# Side-chain swaps in a minibinder against a Bacillaceae phosphatase domain protein

The target was a phosphotyrosine protein phosphatase I domain-containing protein from Bacillaceae.

Target sequence: MDKKNILVVCTGNTCRSPLAEAYLKKYGSEHVNVKSAGVSAAYGHAISNGSKKVLEKEGIELNHASQPLSEELIQWADEVLTMSSTHKQIVEERYPHQNVSTLQEAAGKEGHDIQDPFGGTDEEYEQTAKMIKKAVKDFLRQS

Starting binder sequence: MSEELRRRAIRDREDFIFAIRFLIRLIRVEIEERGARPAQLAHLIDMIDEHIEIYREKVREILRQ

Predicted complex (target, then binder):
Amino acid sequence: MDKKNILVVCTGNTCRSPLAEAYLKKYGSEHVNVKSAGVSAAYGHAISNGSKKVLEKEGIELNHASQPLSEELIQWADEVLTMSSTHKQIVEERYPHQNVSTLQEAAGKEGHDIQDPFGGTDEEYEQTAKMIKKAVKDFLRQS
Amino acid sequence: MSEELRRRAIRDREDFIFAIRFLIRLIRVEIEERGARPAQLAHLIDMIDEHIEIYREKVREILRQ
């Protein structure tokens, strides 16, 4: 039985979606294949330093280069998980037949979006990562 | 211009428009709902500039064919 293909989407694919990708790979490796992208990402940017620090502190390695959302990634995905309702809306507008949810919705939570920590403190990145990790674990339990 | 180049040009334009419209929407959300934080606005504006330069380079590549 093949693993489920999960595409995680934020804006730039450097802060939030790499964290979600890392946690999905770590906690769901038996059940999911994971890629991440950004609605307005360029190719080839590294994970942000703030998110990198969080993953290093937790002993998680992720080789990451940003990529834009594409038709190919959408076709590959069984589910698209976005960091916010604004992301969900724009993905649905461009790809109206895809299975799209926010990560919090897919985790069964009331719908507070996962905020972009860019430009924030290490503590803000850690809080964002904690929210993403819990949502990922809850998503995997319900899948 | 070959048909392949024409389709590539159309796709590049649509991808550019899509990225820019989303960044503009995020700027509006930041101003209206998230406190108009200077670092977030600067970041979104920098991404717009980057996409403009990427698109300009894609156009240059098509025109060199």

All structures and outcomes described here are a model's predictions, and none was checked by experiment.

## Q40L

The swap Q40L, in the binder's second helix, was predicted to be helpful. Gln40 had hydrogen-bonded to the backbone of target Asp116 and Phe118. Leucine instead rested against both, while binder Arg37 gained a hydrogen bond to the Asp116 backbone. This target loop may favor a compact nonpolar neighbor, with the polar contact supplied from nearby. The variant became the parent sequence, the basis for further swaps.

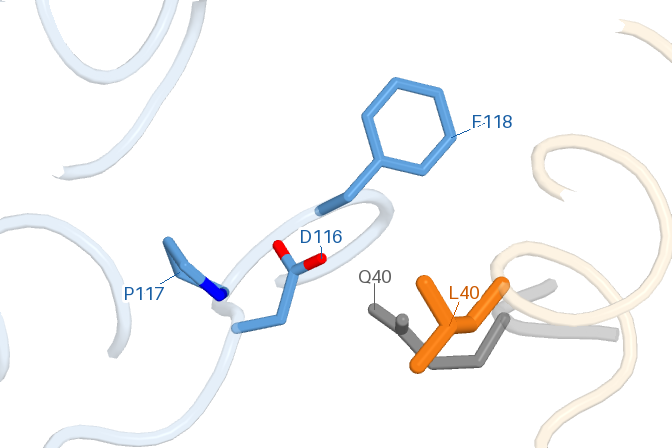
Q40L is shown with the old side chain in gray, the new one in orange, and target Asp116, Pro117 and Phe118 in blue. These views use one predicted model apiece and draw its polar contacts as dashes; only those that persist from model to model count as bonds in the text.

## H43R

With H43R in the second helix, the modelled interface deteriorated. Arginine kept the histidine's contact with target Phe118 and added a hydrogen bond to target Thr14, but binder Arg37 lost its bond to target Asp116. The new bond apparently did not repay the disturbance, and His43 was retained.

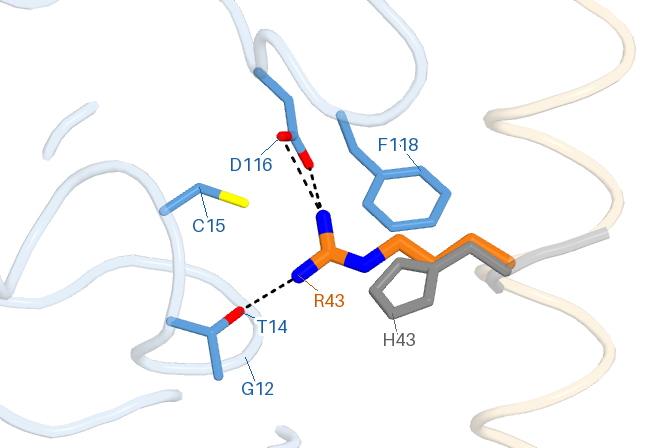
H43R is shown with target Gly12, Thr14, Cys15, Asp116 and Phe118.

## F22Y and E50D

The variant combining F22Y and E50D was far less likely to bind, by the model. In the parent sequence, Phe22 on the first helix lay among target Thr11, Val39, Thr86, His87 and Ile90, and Glu50 on the second hydrogen-bonded to target His45. The variant could not be placed reliably on the target. A crowded hydroxyl or a shortened acid could have been responsible, and both swaps were dropped.

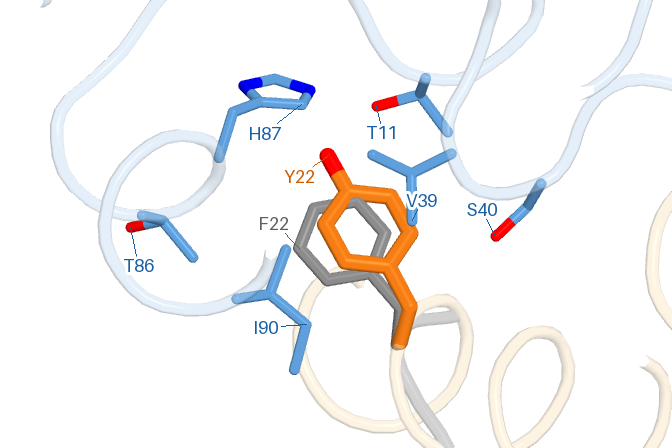
F22Y is overlaid on the parent's pose, among target Thr11, Val39, Ser40, Thr86, His87 and Ile90.

## I17V and H51Q

Together, I17V and H51Q were predicted to be harmless, with no clear gain. Position 17 on the binder's first helix had no lasting target contact with either side chain. On the second helix, His51 had leaned on target Ser40 and hydrogen-bonded to its backbone; glutamine bonded to the backbone of both Ser40 and Ala41, apparently an even exchange. The parent sequence was unchanged.

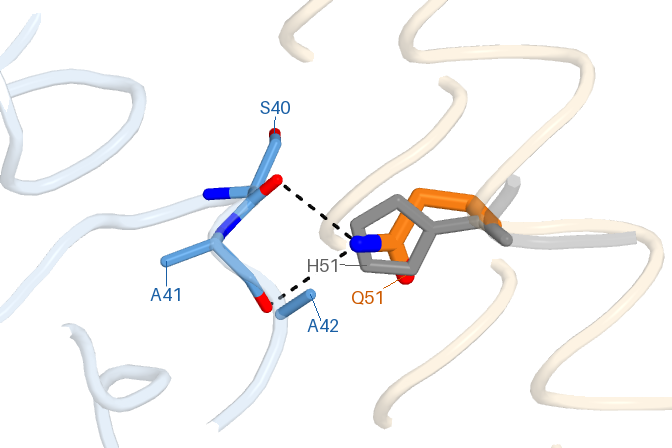
H51Q is shown beside target Ser40, Ala41 and Ala42.

## R25Q and I54V

Pairing R25Q with I54V gave a poorer predicted binder. Arg25 on the first helix had formed a salt bridge with target Glu93, whereas the neutral glutamine only lay against target Thr86. On the second helix, the smaller Val54 lost the contact that Ile54 had made with target Ala42. Either loss could explain the result, and neither swap was kept.

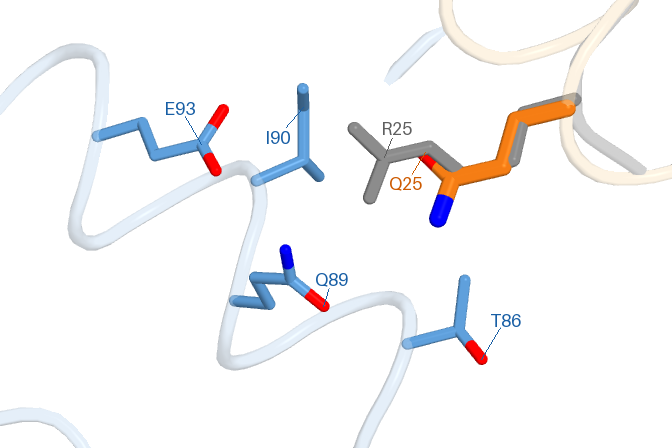
R25Q is shown with target Thr86, Gln89, Ile90 and Glu93.

## H43Q

H43Q was predicted to be damaging. Glutamine still met target Phe118, but the hydrogen bond from binder Arg37 to target Asp116 disappeared, as it had with H43R. The histidine ring may hold this region in an arrangement that flexible side chains do not reproduce. His43 stayed.

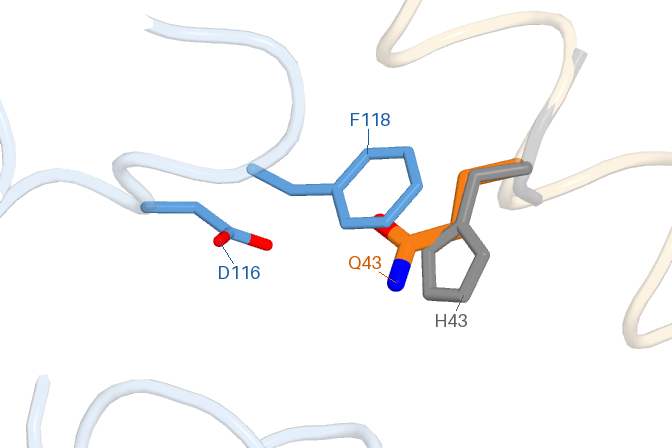
H43Q is shown next to target Asp116 and Phe118.

## A39Y

The modelled interface deteriorated with A39Y, near the start of the second helix. Ala39 had only grazed target Phe118 and Gly119. Tyrosine made fuller contact with Gly119, but binder Arg37 again lost its bond to target Asp116, a cost that may have outweighed the added surface. The swap was discarded.

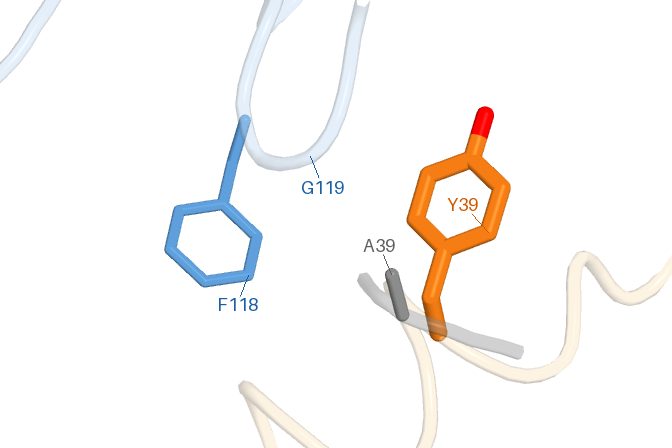
A39Y is shown with target Phe118 and Gly119.

## L26F and R34L

The combination of L26F and R34L was predicted to be advantageous. Leu26 on the first helix had reached only target Thr11, while phenylalanine also reached Val39, Thr86, His87 and Ile90. In the binder's loop, Leu34 stayed against target Gln115 without the arginine's hydrogen bond.

Nearby contacts shifted: binder Phe22 lost target Thr11 and Val39, and binder Arg25 gained target Ile90 as binder Phe18 lost it. The new ring plausibly covered this partly nonpolar patch better, although neither swap was tested alone. Both entered the parent sequence.

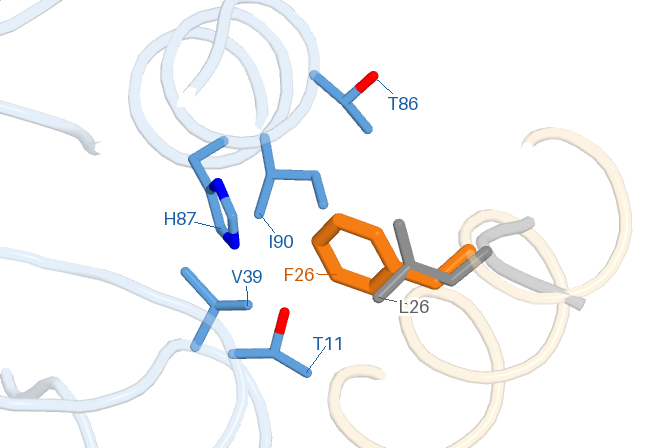
L26F is shown among target Thr11, Val39, Thr86, His87 and Ile90.

## R37M

R37M, in the binder's loop, made the design far less likely to bind, by the model. Arg37 had donated a hydrogen bond to the backbone of target Asp116, which a methionine side chain cannot do. No dependable bound arrangement emerged, suggesting that the arginine helped anchor this end of the binder. It was retained.

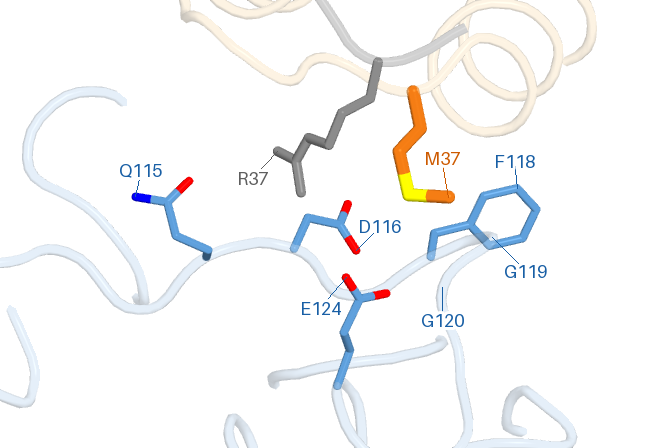
R37M is shown with target Gln115, Asp116, Phe118, Gly119, Gly120 and Glu124.

## L23Y and H43M

L23Y with H43M was predicted to be very harmful. Leu23 on the first helix had sat against target Ser40, and binder His43 against target Phe118. The variant's position on the target was too uncertain for new contacts to be read. Earlier His43 swaps had also been unfavorable, but the bulky tyrosine could have contributed too. Neither swap was carried forward.

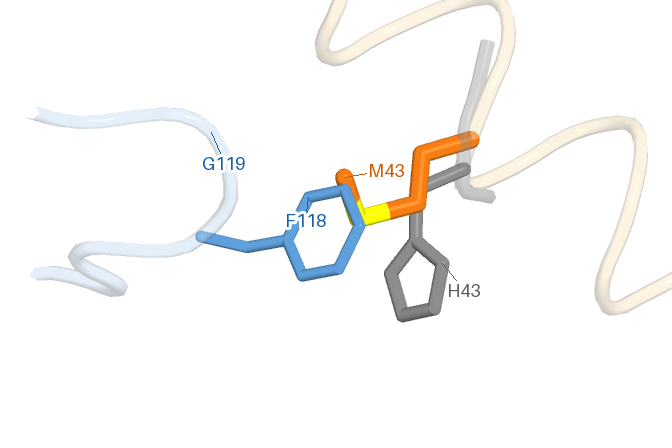
H43M is overlaid on the parent's pose, beside target Phe118 and Gly119.

## F26M and L40P

Under F26M and L40P, the modelled interface deteriorated sharply. Of the target patch covered by Phe26, methionine kept only Thr86. Pro40 gave up the leucine's contact with target Asp116 and merely brushed Phe118; lacking a backbone NH, it may also have strained the second helix. Binder Phe18 and Phe22 recovered their earlier contacts, evidently without compensating. The two effects could not be separated, and the pair was rejected.

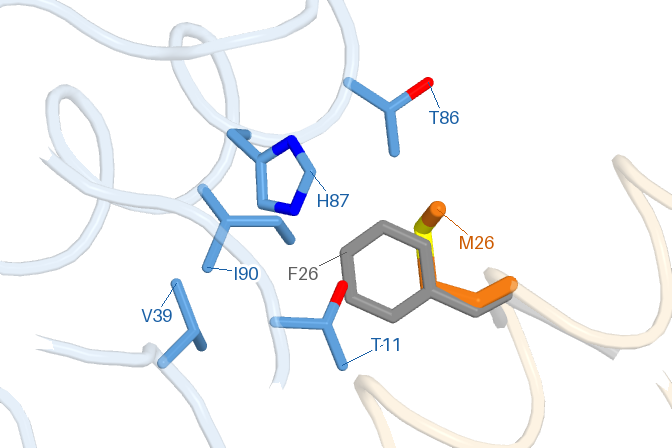
F26M is shown among target Thr11, Val39, Thr86, His87 and Ile90.

## L40F

L40F produced a much poorer predicted binder. Phenylalanine kept the contact with target Asp116 and added Phe118, while binder Arg25 lost its contact with target Ile90. These changes do not readily explain so large a decline, though the ring may have been too bulky to seat well. Leu40 remained.

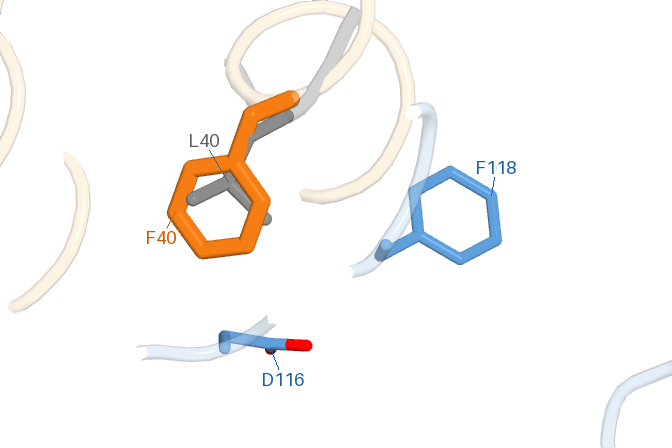
L40F is shown beside target Asp116 and Phe118.

## F22H and H43R

The swaps F22H and H43R were together predicted to be severely damaging. Binder Phe22 had contacted target Ile90, and binder His43 target Phe118, but the model settled on no trustworthy placement for the variant. H43R had already been unfavorable alone in an earlier parent, so the share due to His22 was unclear. Both were dropped.

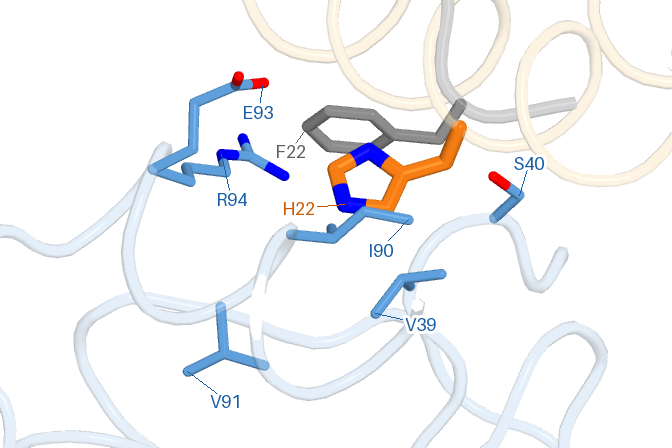
F22H is overlaid on the parent's pose, with target Val39, Ser40, Ile90, Val91, Glu93 and Arg94.

## L23A

By the model, the L23A variant was far less likely to bind. Leucine's packing against target Ser40 gave way to a hydrogen bond from the binder backbone, and binder Ala19 also stopped nestling against Ser40. New contacts from binder Phe22 to target Val39 and from binder Met47 to target Thr11 did not offset this. Close side-chain coverage of Ser40 therefore seemed important, and Leu23 was kept.

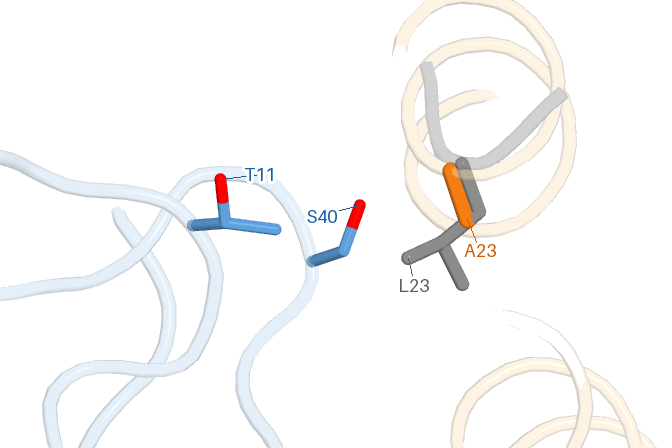
L23A is shown with target Thr11 and Ser40.

## H51Q

On its own, H51Q was predicted to be tolerated, leaving the design about level with the parent sequence. Glutamine again extended the histidine's backbone hydrogen bonding from target Ser40 to Ala41. Binder Phe18 gained target Leu69, Ile90 and Val91, while binder Phe26 lost target Thr11, Val39 and His87. These shifts may have cancelled out, and the swap was not adopted.

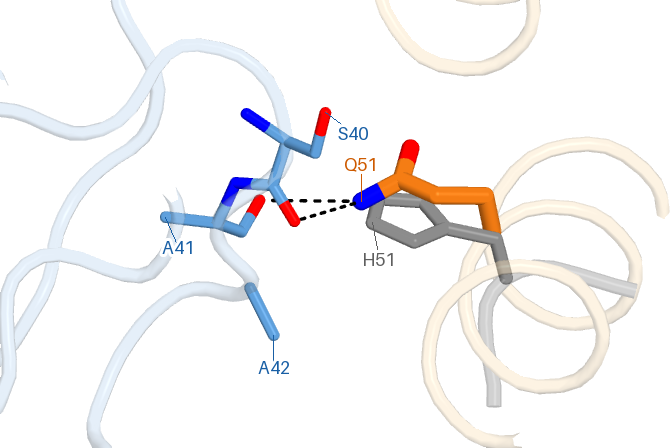
H51Q is shown with target Ser40, Ala41 and Ala42.

## F22S

The modelled interface improved with F22S. Since the arrival of Phe26, binder Phe22 had contacted only target Ile90; serine touched both Val39 and Ile90. Binder Phe18, Arg25 and Met47 also gained contacts with target Ile90, Thr86 and Thr11, respectively. With Phe26 covering the patch from one helical turn away, a small residue here probably let the helices settle closer. Ser22 joined the parent sequence.

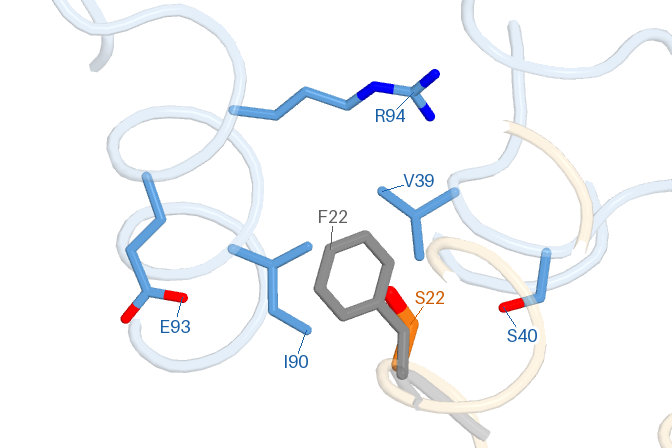
F22S is shown among target Val39, Ser40, Ile90, Glu93 and Arg94.

## A39R

A39R was predicted to be harmless but brought no advantage. Arginine lay against target Gly119, where alanine had only skimmed Phe118 and Gly119. Unlike tyrosine in an earlier parent, it left the bond from binder Arg37 to target Asp116 intact, which may explain the difference. The parent sequence kept Ala39.

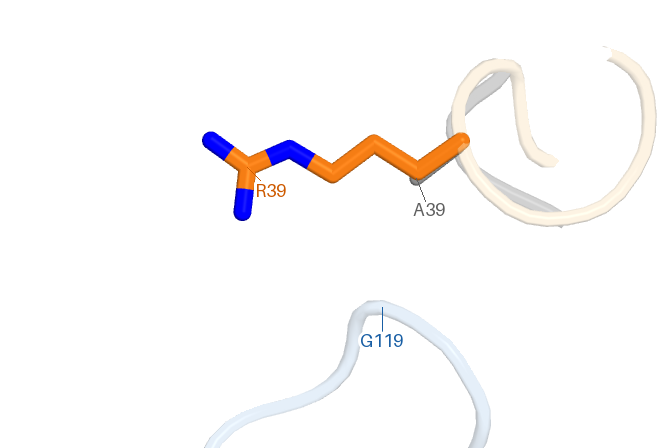
A39R is shown next to target Gly119.

## R37L

A much poorer predicted binder resulted from R37L. The hydrogen bond to the backbone of target Asp116 was replaced by a glancing contact with Phe118. Farther away, binder Phe26 lost target Val39 and binder Met47 lost target Thr11. As with methionine, a nonpolar side chain seemed unable to take over the arginine's anchoring role, and the swap was discarded.

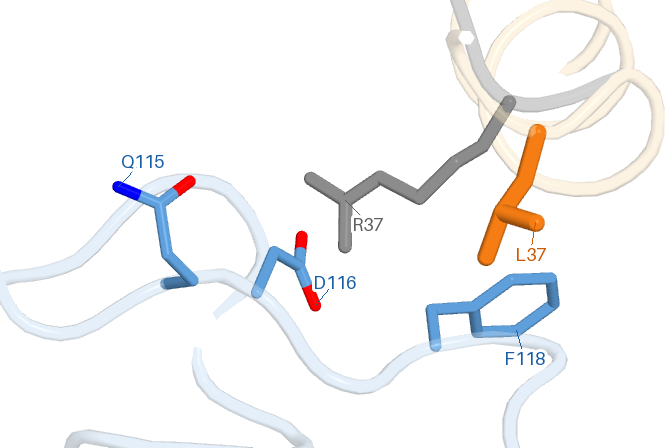
R37L is shown with target Gln115, Asp116 and Phe118.

## A19L and R25N

A19L and R25N, both on the first helix, were jointly predicted to be very harmful. Leu19 preserved the alanine's backbone hydrogen bond and packing with target Ser40, and binder His51 gained target Ala42. Asn25, however, lost the salt bridge to target Glu93 and scarcely reached Thr86 and Ile90. That loss was the more visible candidate, though crowding by leucine could not be excluded. Neither swap was kept.

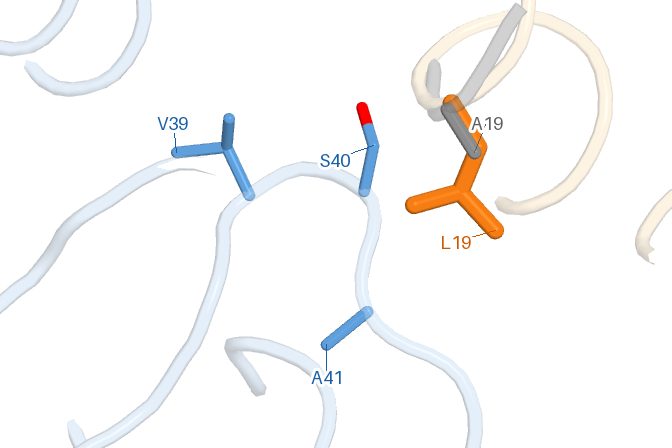
A19L is shown beside target Val39, Ser40 and Ala41.

## Q40L, L26F, R34L and F22S together

The best design carried these four swaps. It was a far better predicted binder than the starting sequence, and its interface was modelled with confidence.

Final binder sequence: MSEELRRRAIRDREDFIFAIRSLIRFIRVEIEELGARPALLAHLIDMIDEHIEIYREKVREILRQ

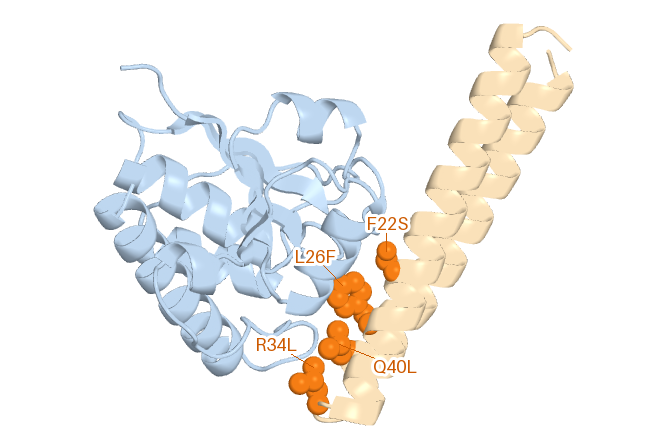
The final complex is shown with the target in pale blue, the binder in pale orange, and the side chains that differ from the start as orange spheres.

## What the predictions favored

Along the target loop from Gln115 to Gly119, the predictions favored binder Arg37 bonded to the Asp116 backbone, a medium-sized aliphatic Leu40, and His43 against target Phe118. Nonpolar replacements for Arg37, phenylalanine at position 40, tyrosine at 39, and arginine or glutamine at 43 were all disfavored, even where they added contacts.

At the target patch formed by Thr11, Val39, Thr86, His87 and Ile90, the preferred designs placed an aromatic ring at binder position 26 and, with it present, a small serine at 22. They also kept binder Arg25 paired with target Glu93. The evidence for positions 25 and 26 came only from paired swaps.

Around target Ser40, the model strongly preferred leucine over alanine at binder position 23 and accepted either histidine or glutamine as the hydrogen-bonding residue at 51. Binder Asp15, salt-bridged to target Arg94, and the nonpolar Phe18 and Met47 also sat in the interface but were never varied, and binder Glu50, bonded to target His45, was never varied alone. Overall, the predictions favored close packing that preserved the polar anchors, and disfavored added bulk that disturbed them.